# Minibinder against the Ribonuclease P protein component (Chloroflexota)

The site on this target poses a mixed chemical problem. A greasy patch built around F29, A31, M35 and I88 lies among positively charged side chains, including K26, R28, R38, K55, K56 and R90. A binder has to bury oily surface against the first group while giving the second something polar or acidic to meet. The target is the protein component of ribonuclease P, the enzyme that trims the leading end of precursor tRNAs.

Structures and binding effects on this page are all computed inferences; none was observed in an experiment.

Target sequence: MNGSAIGVGKAERLKKSSDFRVVLQKGRFWADDLMGIRARPNAQGITRIGLITSKKIGKAVVRNRVKRLLREASKPLPIAPGWDIVIIARQAAAEAPYREIEACLRKLLKRANLLGEDG

Starting binder sequence: QEPPIPFTLEEIKGMMDFIENTDDDVAQIFAQIIMEKLDSGEVTKKQLEENDGEKFEKFKELYEKLVQ

Predicted complex (target, then binder):
Amino acid sequence: MNGSAIGVGKAERLKKSSDFRVVLQKGRFWADDLMGIRARPNAQGITRIGLITSKKIGKAVVRNRVKRLLREASKPLPIAPGWDIVIIARQAAAEAPYREIEACLRKLLKRANLLGEDG
Amino acid sequence: QEPPIPFTLEEIKGMMDFIENTDDDVAQIFAQIIMEKLDSGEVTKKQLEENDGEKFEKFKELYEKLVQ
């Protein structure tokens, strides 16, 4: 019964709008030029990550590129388990290279104390 | 775990910055949070006006929709 995209000991996607709303309403918030994050502990034990792209980022192709880059940047990070995290991309992310998106995400997660130790 | 939030002013400034250029549902949630922090006294209207007067005016428009 293990064939879904649900994390293999890793973060999974936060998909339900009601779950997004709870994080946006009750989470802590950190922001930089490229994105903001909201984060809140959950009862799931597994970290779930949701992505929001501003309409100002651009058309669907551009927004989907930004979402893909955020997913790629988040995968190798040692994100603490048990959190619901919403990443909110800003307009400047539309033209940012992967390295800047990754650095921004890492910096924000560090400020939020959501990074564990790298081996 | 819901401890006190030590960086309330910077958090609220960041929310005001997002409110102009995000989906209406997110904007309403951020505006409600700003309103709650103003009501509690954790931030003041003067602090937010000094941040950016235009962004504060847009927040006030959303605030009036949420209250009325």

The starting binder was a 68-residue helical minibinder. In its model, helix 1 placed M15 and F18 against the target's F29, with E11 and D17 forming salt bridges to the target's R38 and R90. Helix 2 placed I29 and I33 beside the target's Q25, and F30 against F29 and R38. Each variant below is compared with the baseline, meaning the best design up to that point.

## I33→T

Position 33 sits on helix 2 of the binder. All told, the I33→T variant was predicted to bind the target more strongly, and it became the baseline. I33 had made only a nonpolar contact with the target's Q25. In the model, the T33 side chain hydrogen-bonded to the backbone of Q25 instead. A likely reason is that threonine carries a hydroxyl group, which isoleucine lacks, and so could satisfy a polar partner there.

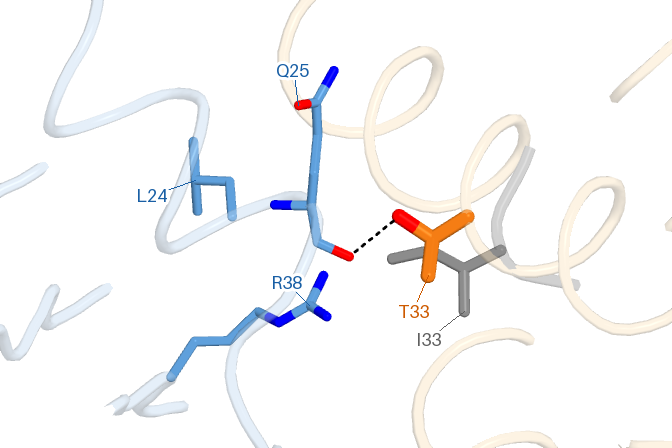
Close-up of I33→T, with the old side chain in gray, the new one in orange and the target's L24, Q25 and R38 in blue. Dashes in these pictures mark polar contacts in a single prediction; some don't hold up in repeat predictions, and the text doesn't count them.

## F30→D

Position 30 is also on helix 2. Predicted effect on affinity, F30→D: strongly detrimental. The baseline kept F30. There, the phenylalanine lay against the target's F29, R38 and I88. With D30, the model gave no trustworthy placement of the binder, so no replacement contacts can be described. The probable cause is that a small, charged side chain is a poor substitute for an aromatic ring beside F29 and I88, even with the positive R38 close by.

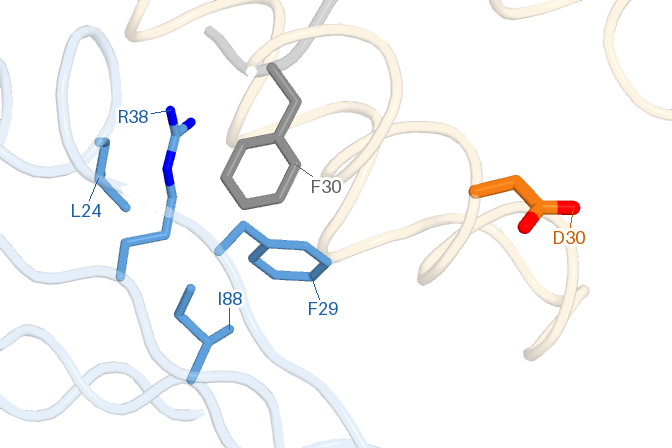
Close-up of F30→D, with the variant laid onto the earlier design's pose and the target's L24, F29, R38 and I88 shown.

## N21→S

Position 21 is near the end of helix 1. The binder with N21→S was predicted to outbind the running best, and it became the new baseline. N21 had made only marginal contact with the target's K56. S21 instead hydrogen-bonded to the target's R90 and rested against it. Elsewhere, F7 reached the target's W30, F18 reached M35, and the backbone of E20 hydrogen-bonded to K56, while T33 lost its bond to Q25. The new polar contact with R90 may have helped, but the other shifts could have contributed too.

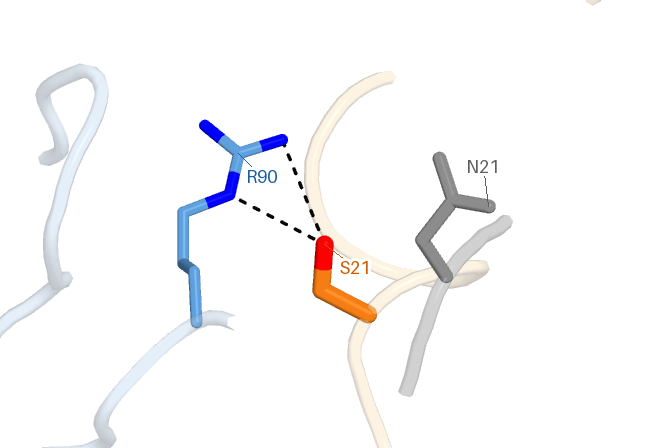
Close-up of N21→S beside the target's R90.

## P4→L, G14→A, T22→L and N51→E

This variant combined four swaps: P4→L in the leading loop, G14→A on helix 1, T22→L in the loop after it, and N51→E on helix 3. The interaction between the target and the four-swap variant was predicted to benefit, and all four were carried into the baseline.

Only A14 gained a contact of its own, settling against the target's F29, which G14 had scarcely met. Position 22 kept its backbone hydrogen bond to K56, and positions 4 and 51 had no lasting contact before or after. T33 regained its bond to the backbone of Q25. In exchange, F7 left W30, E11 no longer lay against F29, and D17 lost its salt bridge to R90. The extra methyl group of A14 may have added useful nonpolar contact, but the swaps were never separated, so none can be credited alone.

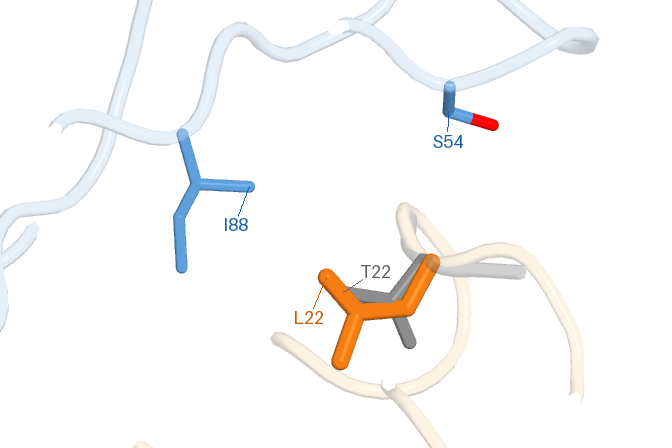
Close-up of T22→L, one of the four swaps, with the target's S54 and I88.

## F7→L, I19→K, E20→L and I29→A

Here F7→L changed the leading loop, I19→K and E20→L changed helix 1, and I29→A changed helix 2. Relative to the running best, this combination was predicted to weaken the association with the target severely, and the baseline stayed as it was. In that baseline, F7 lay against the target's R28, I29 against L24 and Q25, and the backbone of E20 hydrogen-bonded to K56; I19 made only slight contact with K56. The variant had no dependable modelled pose. Two nonpolar contact residues had become smaller and a lysine had been added near the positive K56, either of which could have hurt. The combination does not show which swap mattered.

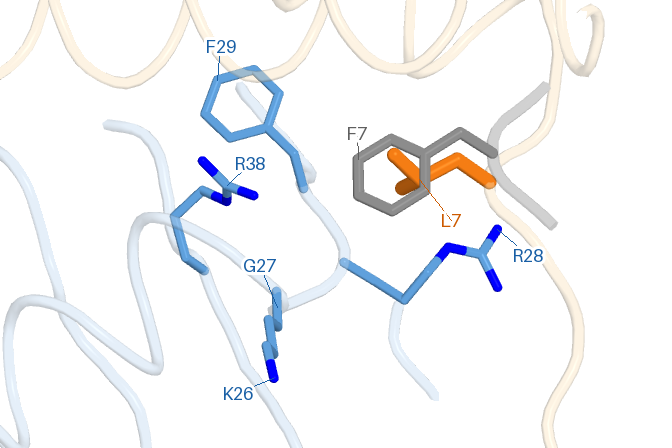
Close-up of F7→L, with the variant laid onto the earlier design's pose and the target's K26, G27, R28, F29 and R38 shown.

## F18→V

Position 18 is on helix 1. All told, the F18→V variant was predicted to bind the target far more weakly, and F18 was retained. The phenylalanine had touched the target's F29, A31, M35, G36, I88 and R90. V18 kept only F29 and R90, and the neighboring S21 lost its hydrogen bond to R90. Valine is nonpolar too, so the loss probably reflects its smaller size.

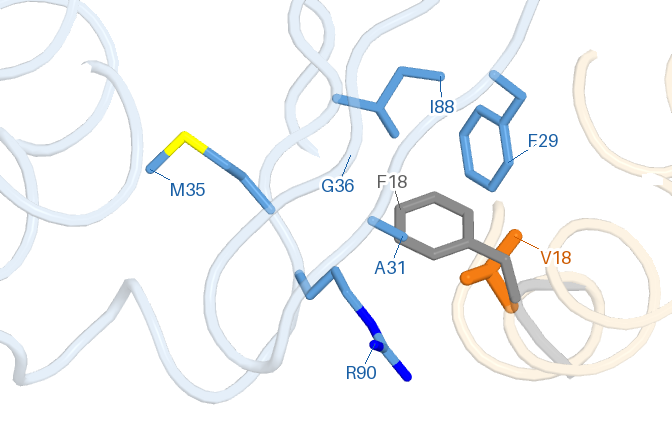
Close-up of F18→V, with the target's F29, A31, M35, G36, I88 and R90.

## L22→Y

Position 22 is in the loop between helices 1 and 2. Predicted effect on affinity, L22→Y: strongly detrimental. The baseline kept L22, whose backbone hydrogen-bonded to the target's K56. The tyrosine variant produced no pose firm enough to interpret. Tyrosine is bulkier than leucine and may have been hard to fit in this loop, though the contacts alone cannot confirm that.

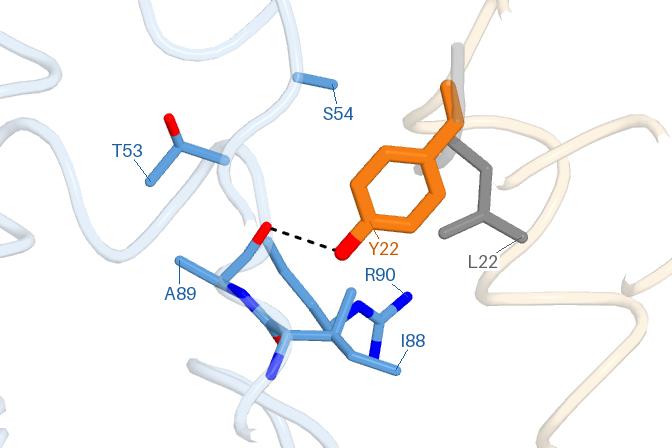
Close-up of L22→Y, with the target's T53, S54, I88, A89 and R90.

## I5→Y, E11→V, D23→K and I29→L

This variant joined I5→Y in the leading loop, E11→V on helix 1, D23→K in the loop after it, and I29→L on helix 2. The binder with these four swaps was predicted to underperform the running best by a wide margin, and none was kept.

In the baseline, I5 touched the target's R28 and I29 touched L24 and Q25. E11 formed a salt bridge with R28 and hydrogen-bonded to the backbone of F29, while D23 hydrogen-bonded to S54 and to the backbone of K55. No reliable pose emerged for the variant. Removing two acidic side chains from a positively charged surface is a plausible cause, but the individual effects remain unresolved.

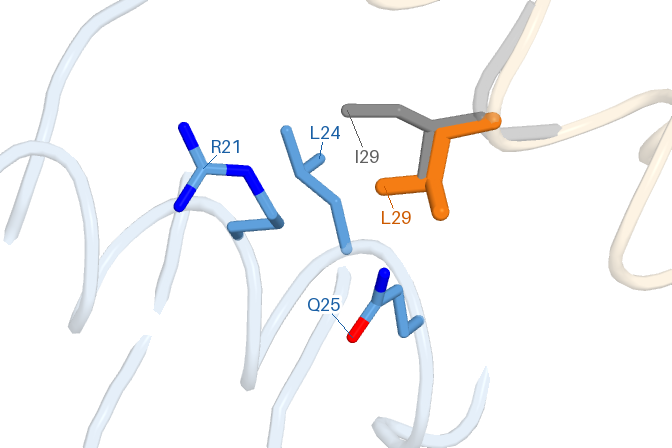
Close-up of I29→L, with the variant laid onto the earlier design's pose and the target's R21, L24 and Q25 shown.

## F18→S

This variant returned to position 18 on helix 1. The interaction between the target and the F18→S variant was predicted to suffer badly, so F18 stayed. Of the phenylalanine's six target neighbors, S18 kept only a faint contact with F29. E11 moved against F29, but S21 again lost its hydrogen bond to R90. Serine is small and polar, which probably left the greasy patch poorly covered.

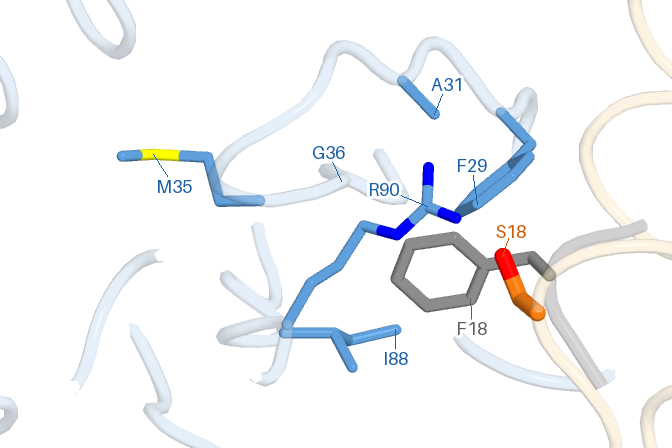
Close-up of F18→S, with the target's F29, A31, M35, G36, I88 and R90.

## M15→A

Position 15 is on helix 1. Relative to the running best, M15→A was predicted to weaken the association with the target, and the baseline kept M15. Both methionine and alanine lay against the target's F29, so the list of contacts did not change. Alanine is much shorter, and the likeliest explanation is that it covered less of the phenylalanine.

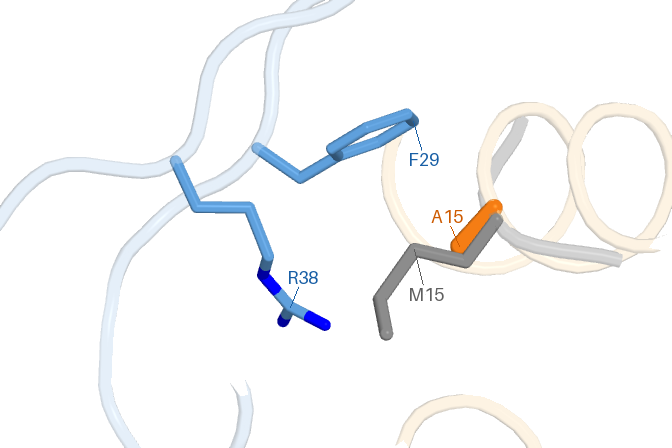
Close-up of M15→A, with the target's F29 and R38.

## T33→I

This swap restored the starting residue at position 33 on helix 2, now within the improved baseline. All told, the T33→I variant was predicted to bind the target far more weakly, and T33 remained. The T33 side chain had been hydrogen-bonded to the backbone of Q25, a bond isoleucine cannot make. That loss fits the direction of the result, but the variant's pose was too uncertain to account for its size.

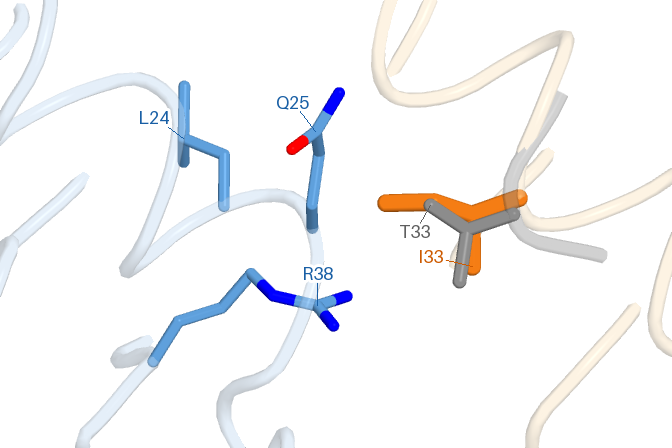
Close-up of T33→I, with the target's L24, Q25 and R38.

## E20→K

Position 20 is on helix 1, near the target's K56. Predicted effect on affinity, E20→K: essentially none. The swap was not carried forward. Although it reversed the side chain's charge, the hydrogen bond to K56 came from the binder's backbone at this position and was present with either residue. That probably explains the tolerance.

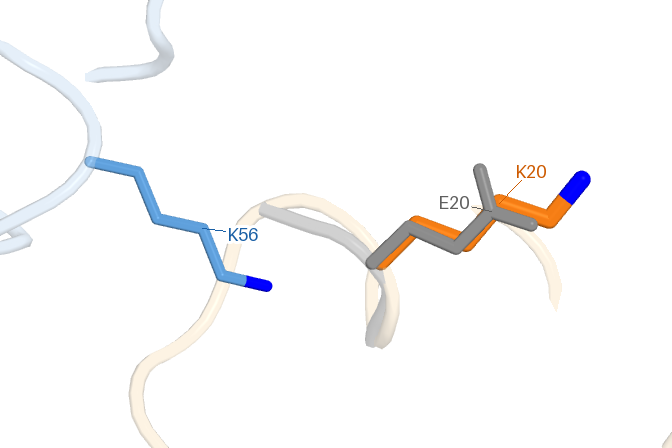
Close-up of E20→K beside the target's K56.

## F18→W

This swap put a larger aromatic residue at position 18 on helix 1. The binder with F18→W was predicted to underperform the running best, so F18 was kept. W18 touched all six of the target residues that F18 had: F29, A31, M35, G36, I88 and R90. However, S21 lost its hydrogen bond to R90. Tryptophan's extra bulk may have fitted less comfortably, disturbing its surroundings.

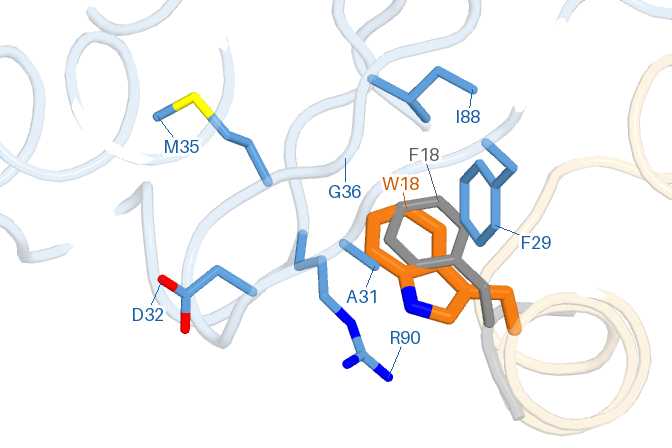
Close-up of F18→W, with the target's F29, A31, D32, M35, G36, I88 and R90.

## T44→S

Position 44 lies in a loop away from the target. The interaction between the target and the T44→S variant was predicted to benefit, and S44 joined the baseline. Neither residue had a lasting contact with the target, and no other contact changed. The modelled interface therefore offers no explanation for the gain.

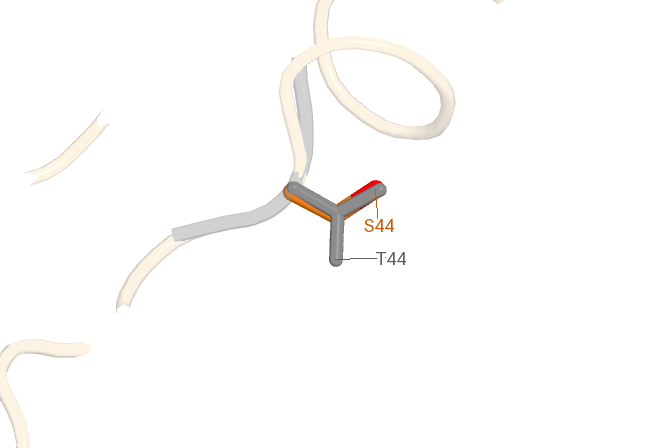
Close-up of T44→S, where no target residue is close enough to be drawn.

## M16→V

Position 16 is on helix 1. Relative to the running best, M16→V was predicted to leave the association with the target about the same, and the baseline kept M16. Neither side chain had a lasting target contact. E11 gained contact with F29, with no clear predicted benefit. A position that does not touch the target would be expected to tolerate this exchange of nonpolar residues.

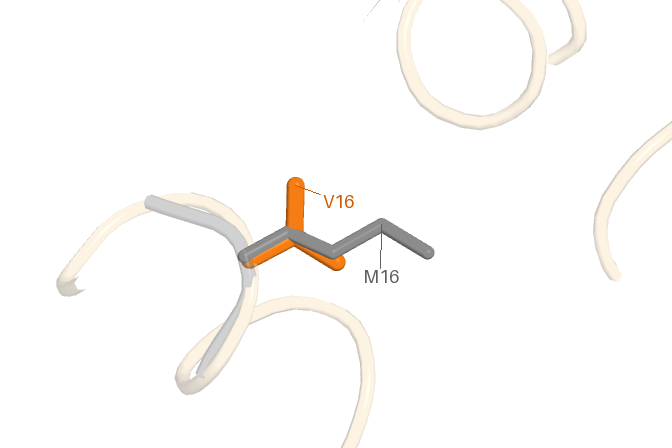
Close-up of M16→V, where no target residue is close enough to be drawn.

## L22→G

This variant revisited the loop at position 22. All told, the L22→G variant was predicted to bind the target far more weakly, and L22 stayed. Its backbone hydrogen bond to K56 gave way to slight contact with S54 and K56. I5 gained R28, V26 gained I52 and F30 gained L24, but F7 lost R28, F18 lost A31 and S21 lost its bond to R90. Glycine has no side chain and is unusually flexible, which may have left the loop less well held.

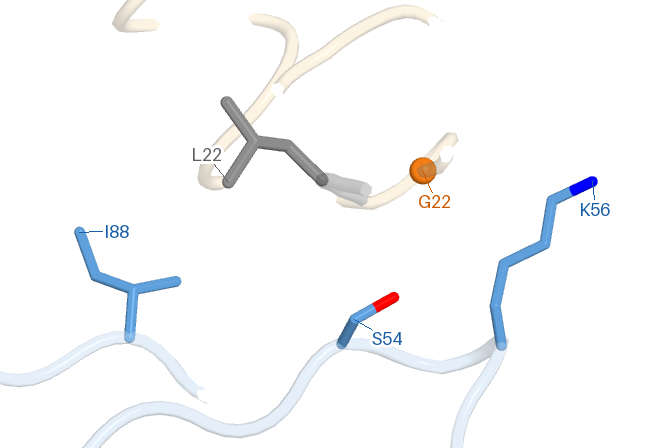
Close-up of L22→G, with the target's S54, K56 and I88.

## E11→L

Position 11 is on helix 1. Predicted effect on affinity, E11→L: strongly detrimental. The baseline kept E11, which had formed a salt bridge with the target's R28 and hydrogen-bonded to the backbone of F29. L11 made only nonpolar contact with F29, and A14 lost its own contact there. Leucine has no charge to offer R28, which probably accounts for much of the loss.

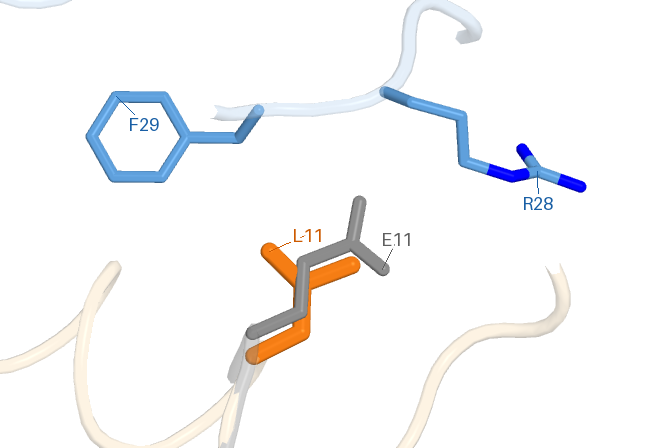
Close-up of E11→L, with the target's R28 and F29.

## Final design

The overall best was the T44→S variant, which also carried P4→L, G14→A, N21→S, T22→L, I33→T and N51→E. It was predicted to bind far better than the starting design, through a confidently modelled interface.

Final binder sequence: QEPLIPFTLEEIKAMMDFIESLDDDVAQIFAQTIMEKLDSGEVSKKQLEEEDGEKFEKFKELYEKLVQ

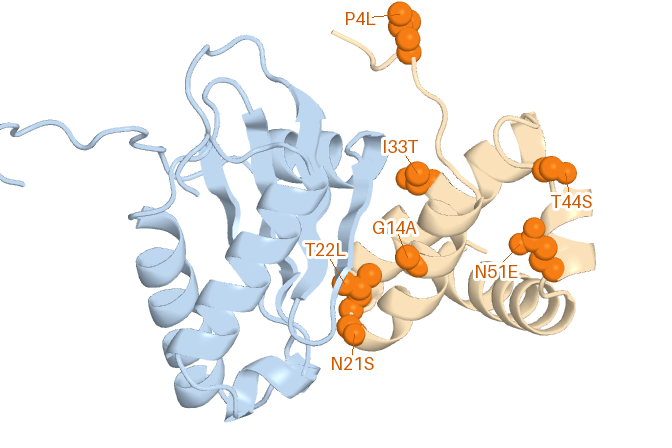
The whole final complex, with the target in pale blue, the binder in pale orange and the side chains that differ from the start as orange spheres.

## What this target wants from a binder

The predictions favored a phenylalanine at position 18, set into the patch formed by the target's F29, A31, M35, G36 and I88. Smaller V and S were much poorer and larger W was poorer, so both aromatic character and size seemed to matter. M15 supported this contact better than alanine did. F30 also appeared important, although aspartate was the only alternative tried.

Around that core, the predictions favored polar groups matched to particular partners. E11 suited R28 and the backbone of F29: leucine alone was far worse, and valine failed within a combination. T33 suited the backbone of Q25 better than isoleucine in both backgrounds tested. S21 improved on asparagine and could reach R90, a bond that disappeared with every swap tried at F18. D23 looked well matched to S54 and K55, but its replacement was tested only alongside others.

In the loop at position 22, leucine was favored over both glycine and tyrosine, while its advantage over the original threonine was never isolated. I29 may be worth keeping, since both variants that changed it fared badly, but each carried other swaps. E20→K and M16→V made little difference, and the gain from T44→S remains unexplained.

For a new binder, the predictions favor a well-sized aromatic residue in the greasy patch, an acid facing R28, and small hydroxyl side chains near Q25 and R90. They advise against shrinking or charging the central aromatic residues, replacing E11 with a greasy side chain, or putting glycine or a bulky ring in the loop beside K56.